The starting design is an 82-residue helical minibinder that lays its first two helices against a helix-turn-helix (HTH) domain-containing protein from Bacillus haynesii. All structures and binding effects described here come from computation, and none from experiment.

Target sequence: MKGALQMTLDQRCIVILKKVIHTSSYVSLDELMEEFEFSQRTVYYDVEKINHWLQNQQLEELNYVRSAGFYLSQNSRPQINNKLYSLTS

Starting binder: HEEEEEEEEDEEEYEFIKELRKKVRKKVERQNPSMSEEKKEKLLDYVMEYLLEDEDPDYEDIRWKLENEGDYLILKFLRENQ

Co-folded model of the target and the binder:
């Protein structure tokens, strides 16, 4: 359980981040709300938790364009995905 | 016009959440300066989840909760997580 305590990412944050990593384009706010049944407020808070987690590891934070949604550069995705895998293992 | 209004509402809530998290974080750090980053993140989440649990947001209610219940929540967390 050490990994779960250290990462501070709950299940909501994990599913959001995985969605963004595995989507080649932007993931809209509405898409996240509909797919996971999260409120806008929940998504915004979870994104801030994800960005803090990314920042602490000196990784790229989620980019947010209000008209398009959330995005991670292709270069950052493998590194972030590896970190997520280590948390769940 | 509708697009502009919707964008402003999204921006307002996003900024509110960011500023709220910042305020809570500062409160936690001020009251617990030697707390580990891991424990600090858990405490921050504990407080934020309480503040944001209502689905129909009134920003003043959320601010009131932090001002009036924040110290109690922090103490409760510390008692339960020693």

The binder's first helix runs along the target helix bearing Q40, R41, Y44, Y45, E48 and H52, and also reaches Y64 and R66. Its second helix meets the target's R41, Y45 and H52 and offers acidic side chains to R12 and K49. Each variant below swaps binder residues in the template, meaning the best design so far.

## Variant 1: E41->H and L52->M

In this binder, E41->H with L52->M is predicted to reduce binding. In the template, both sit on the second helix, where E41 hydrogen-bonds to the target's H52 and L52 rests against its R41 and Y45. The variant has no reliable modelled placement, so neither swap can be singled out. Both are dropped.

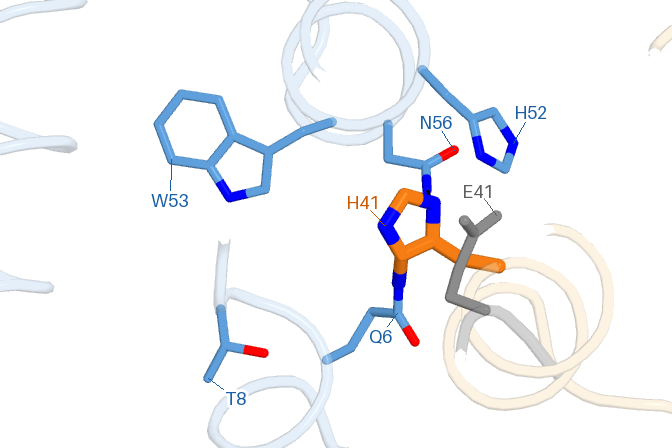
E41->H near target Q6, T8 and H52, with the old side chain gray, the new one orange and target residues blue. Each close-up shows one of several predicted models, with close polar atoms joined by dashes; the discussion ignores those that don't recur across predictions.

## Variant 2: E13->Q and R21->Q

The E13->Q, R21->Q mutant should bind about as well as the template. On the first helix, Q13 keeps the hydrogen bond to target Q40 but gives up the salt bridge to R41. Position 21 moves from target H52 to Y45 and E48, hydrogen-bonding to the Y45 backbone. The changes may offset each other or simply matter little. The template stays.

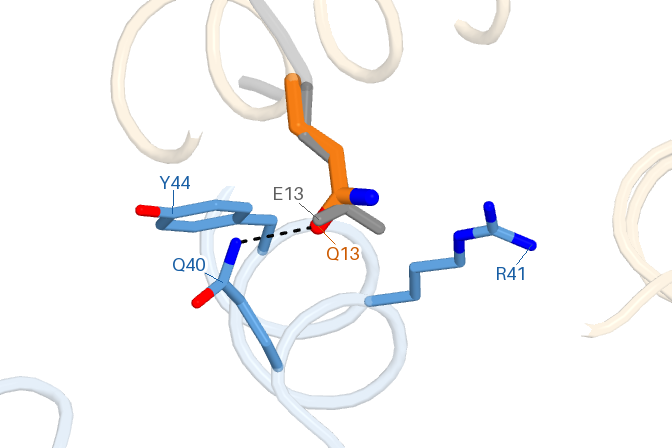
E13->Q with target Q40, R41 and Y44.

## Variant 3: K42->V

Should K42->V be adopted, the target is expected to be held about equally tightly. Neither side chain at this second-helix position makes lasting contact with the target, which probably explains the indifference. K42 remains.

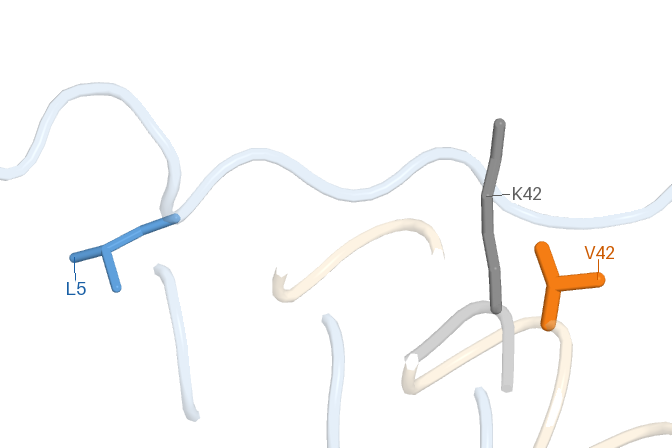
K42->V with target L5.

## Variant 4: D10->L

D10->L is predicted to be beneficial relative to the template. The first-helix aspartate hydrogen-bonds to target Q40, whereas leucine nestles against Q40 and Y44 and bonds to Y44 through its backbone. Nearby, the binder's Y14 gains contact with target V47 and a hydrogen bond to N51. An uncharged side chain seems to suit this partly aromatic surface better than a carboxylate, which is costly to strip of water. L10 is carried forward.

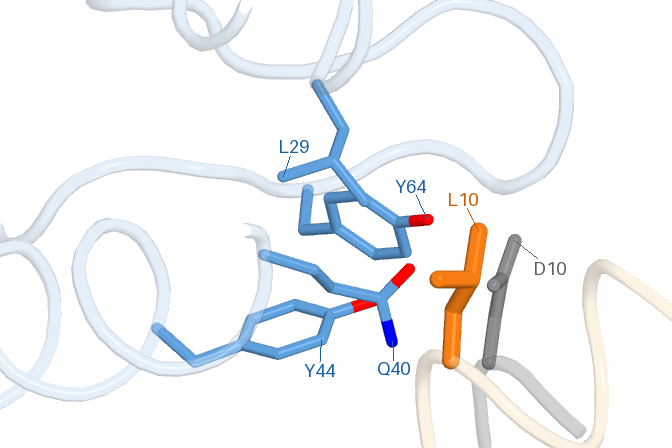
D10->L with target L29, Q40, Y44 and Y64.

## Variant 5: Y14->K and D45->F

The binder bearing Y14->K and D45->F falls far below the template in predicted binding. Lysine replaces a ring lying against target Y44, V47 and E48. Phenylalanine removes the second helix's hydrogen bond to target Y45 and salt bridge to K49. Either loss could explain why no dependable complex emerges, and both swaps are discarded.

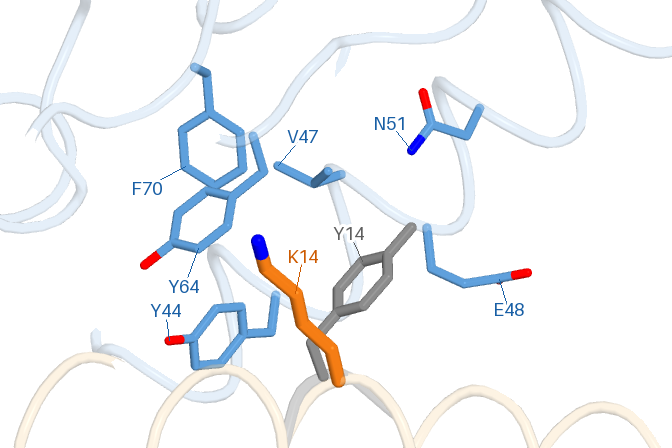
Y14->K, laid onto the earlier design's pose, with target Y44, V47, E48 and N51.

## Variant 6: L52->K and E55->D

Here, L52->K with E55->D sharply reduces predicted binding. The binder's L52 lies against target R41 and Y45, while its loop residue E55 only grazes R41. A lysine beside that arginine could be repelled, but the variant's placement is uncertain and the swaps are not separated. The template is unchanged.

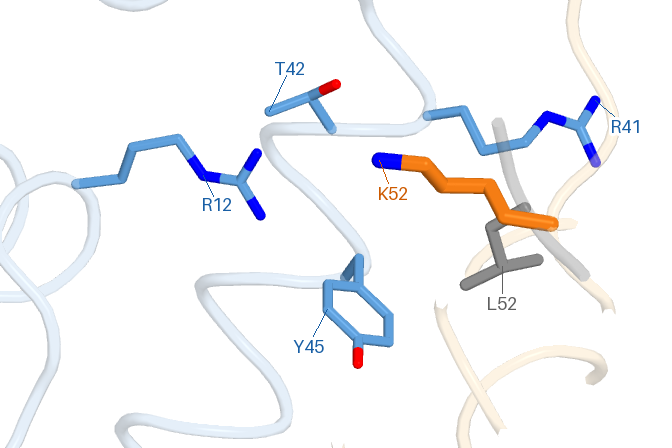
L52->K with target R12, R41 and Y45.

## Variant 7: E7->M and E13->R

The E7->M, E13->R mutant should bind far less avidly than the template. These first-helix glutamates form salt bridges, E7 with target R66 and E13 with R41. Removing both and putting a positive charge near R41 plausibly spoils the charge match, though there is no trustworthy structure to confirm it. Neither swap is kept.

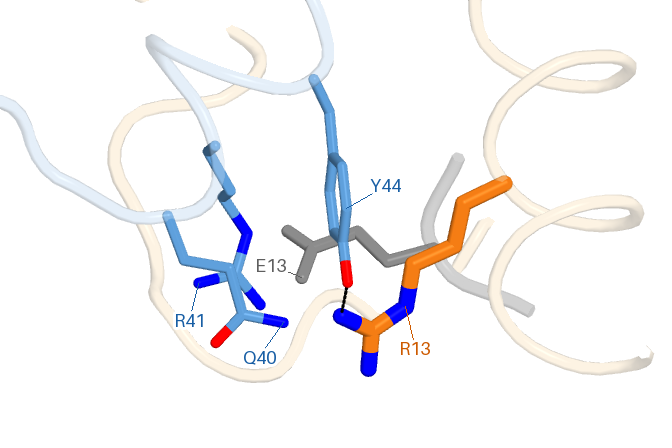
E13->R with target Q40, R41 and Y44.

## Variant 8: D45->Q

With D45->Q in place, the target is predicted to be held much more weakly. The binder's D45 sits near the target's own D10, so removing its charge might look helpful. Yet it also pairs with target K49 and hydrogen-bonds to Y45, and the longer, neutral glutamine yields no convincing complex. Those interactions apparently outweigh the repulsion, which may also bear on variant 5. D45 stays.

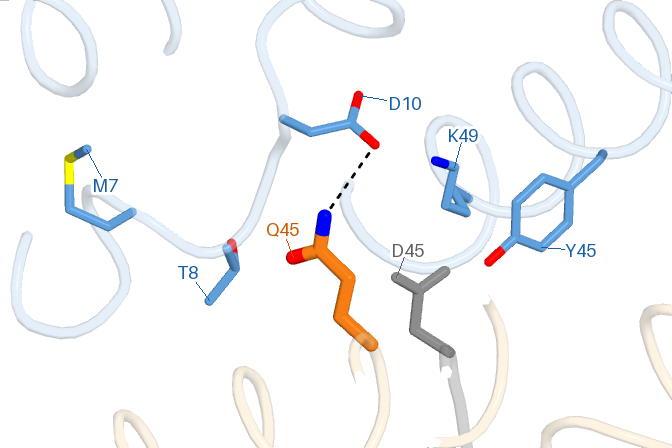
D45->Q with target D10, Y45 and K49.

## Variant 9: E49->D

E49->D is likely to be highly detrimental to binding. From the second helix, E49 reaches target R12 for a salt bridge and leans on Y45. Aspartate keeps the charge but is one carbon shorter, and the binder no longer docks reliably. Reach seems to matter as well as charge, and E49 is retained.

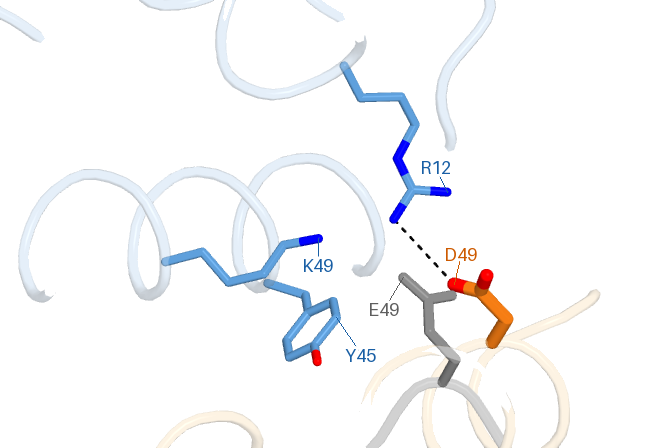
E49->D with target R12, Y45 and K49.

## Variant 10: E13->D and E55->R

The binder bearing E13->D and E55->R is predicted to underperform the template by a wide margin. Aspartate shortens the side chain that meets target Q40, R41 and Y44, and arginine brings a like charge near R41. Since Q13 was tolerated without the salt bridge, losing that bridge seems an insufficient explanation. No clear pose settles the matter, and both swaps are dropped.

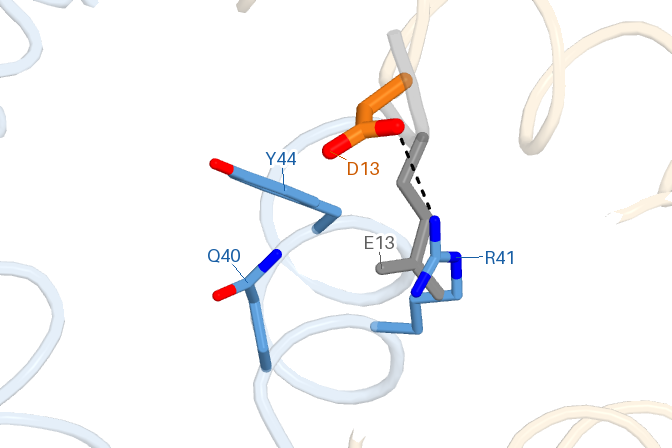
E13->D with target Q40, R41 and Y44.

## Variant 11: L10->W and E38->L

In this binder, L10->W with E38->L leaves predicted binding about the same. Tryptophan keeps contact with target Y44 and trades Q40 for Y64 and F70. Meanwhile, the binder's E11 loses its salt bridge to R66 and E13 its hydrogen bond to Q40, perhaps cancelling the aromatic gain. On the second helix, E38 only brushes target Q6, and L38 makes no stable contact. The template stands.

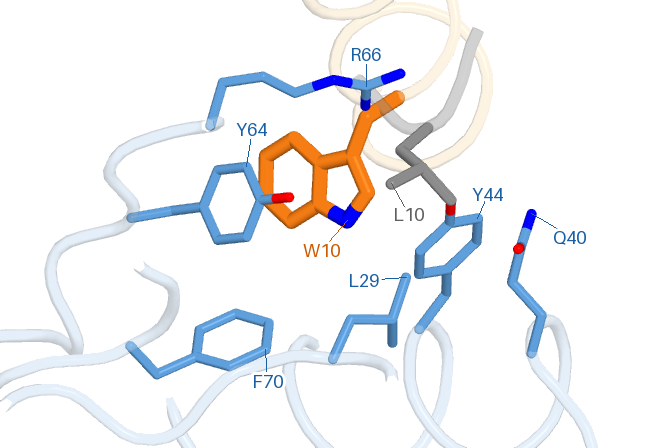
L10->W with target Q40, Y44, Y64 and F70.

## Variant 12: R21->Y and N32->D

The R21->Y, N32->D mutant should bind more avidly than the template. The arginine touches target H52 and forms a salt bridge with E48, while tyrosine spreads across Y45, E48, K49 and H52. Loop position 32 stays clear of the target in both forms, so the ring's broad packing is the likelier cause, though it is not tested alone. Both swaps join the template.

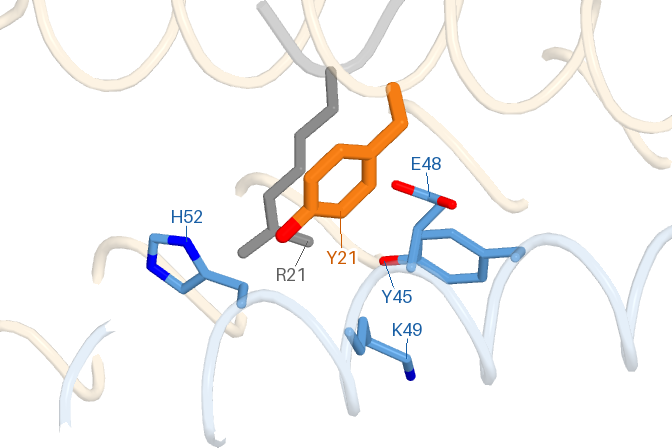
R21->Y with target Y45, E48, K49 and H52.

## Variant 13: L10->Q and R25->F

Adopting L10->Q and R25->F is expected to tighten the hold on the target. L10 by now only skims the surface, whereas Q10 meets target L29 and makes a backbone hydrogen bond to Y44. Further along the first helix, F25 gives up arginine's hydrogen bond to target H52 but lies against G3, L5 and H52. The binder's E37 and E41 also gain contact with target L5 and M7, respectively. Engaging this greasy N-terminal stretch may help, but the credit belongs to the pair, and both are kept.

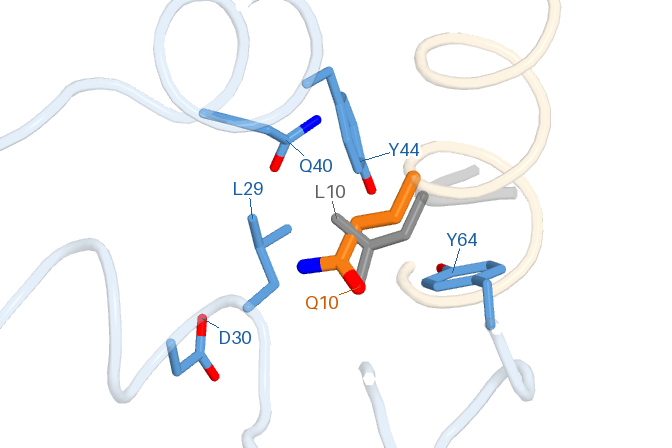
L10->Q with target L29, Q40 and Y44.

## Variant 14: E29->I and E41->V

E29->I with E41->V is likely to benefit binding. Position 29, on the first helix, loses its contact with target G3. At position 41, glutamate's hydrogen bonds to target T8 give way to valine packing against L5 and M7. A compact hydrophobic residue plausibly suits these neighbors, which differ from those this position contacted when histidine was tried. Both swaps are carried forward.

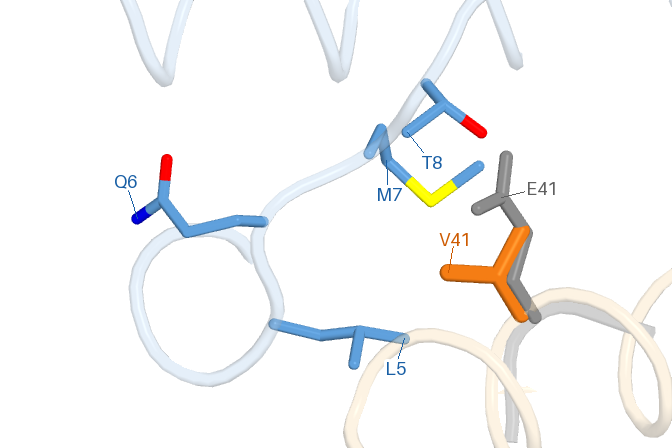
E41->V with target L5, M7 and T8.

## Variant 15: I17->V

The binder bearing I17->V performs like the template in the predictions. The smaller first-helix side chain loses touch with target R41 but still meets Y44 and Y45, suggesting that the tyrosines are its more important partners. I17 remains.

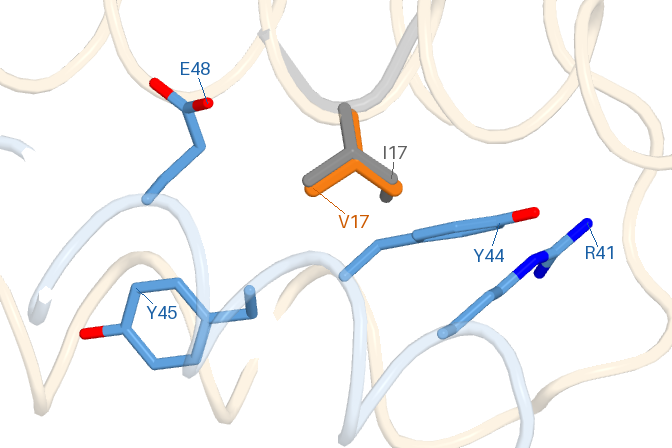
I17->V with target R41, Y44 and Y45.

## Variant 16: E6->K and P57->A

Together, E6->K and P57->A boost predicted binding. Near the start of the first helix, E6 has no persistent partner, but K6 forms a salt bridge with target D30. Loop position 57 hydrogen-bonds to target R41 through its backbone as either proline or alanine. The new charge pair is the visible gain, although an effect on the loop cannot be excluded. Both swaps enter the template.

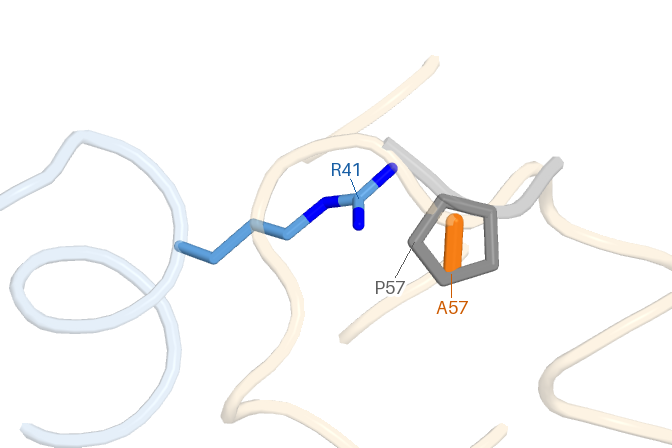
P57->A with target R41.

## Variant 17: E13->A and K76->E

The E13->A, K76->E mutant should bind much as the template does. Alanine still touches target Y44 but abandons Q40 and R41, and position 76, on the third helix, has no regular target contact either way. As in variant 2, the E13 salt bridge looks dispensable. The template is unchanged.

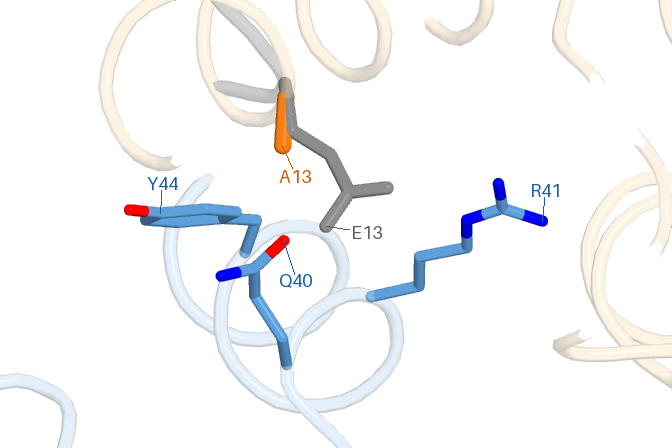
E13->A with target Q40, R41 and Y44.

## Variant 18: E7->Y and Y21->I

Should E7->Y and Y21->I be adopted, the target is predicted to be held more weakly. Y7 touches target R66 and S67, as the glutamate does. I21 keeps Y45 and E48 and adds M1, but loses tyrosine's hydrogen bond to H52. That loss may contribute, as may removing an acid beside R66. Both swaps are dropped.

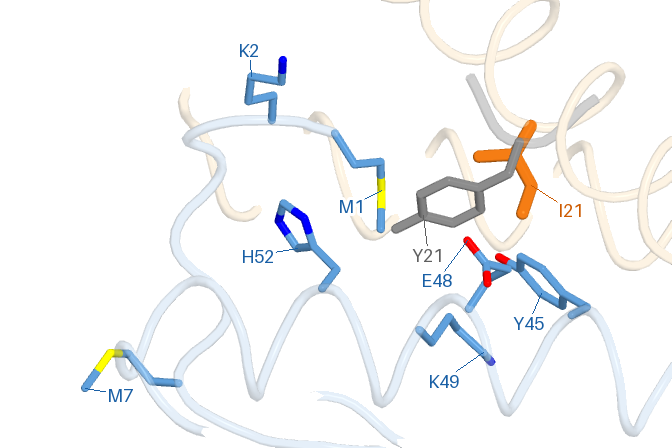
Y21->I with target M1, Y45, E48 and H52.

## What this target wants

The best design is variant 16, predicted to bind far better than the start, with a confidently modelled interface. It carries E6->K, D10->Q, R21->Y, R25->F, E29->I, N32->D, E41->V and P57->A.

Final binder: HEEEEKEEEQEEEYEFIKELYKKVFKKVIRQDPSMSEEKKVKLLDYVMEYLLEDEDADYEDIRWKLENEGDYLILKFLRENQ

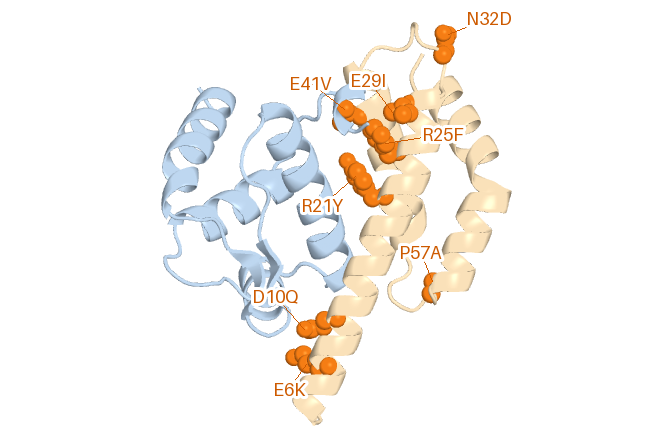
The final complex, with the target pale blue, the binder pale orange and side chains that differ from the start as orange spheres.

The predictions favor a hydrophobic and aromatic center: the binder's Y14, I17 (or valine), Y21, M48 and L52 covering the target's Y44 and Y45, with Y21 also bonding to H52. Binder F25 and V41 extend that surface onto the target's N-terminal stretch around L5. Position 10 does better uncharged, as leucine or glutamine, with no evident gain from tryptophan.

Around this center, the predictions favor well-placed charges. The clearest needs are aspartate at binder position 45, for target K49 and Y45, and full-length glutamate at 49, for R12. Lysine at 6 facing target D30 and glutamates at 7 and 11 beside R66 fit the pattern on less direct evidence. Binder position 13 tolerates glutamine or alanine, while 42 and 76 appear to matter little.

Above all, the predictions argue against replacing D45 or shortening E49. They also caution against positive charges near target R41 and against giving up the binder's rings at 14 and 21, although those warnings rest on paired swaps.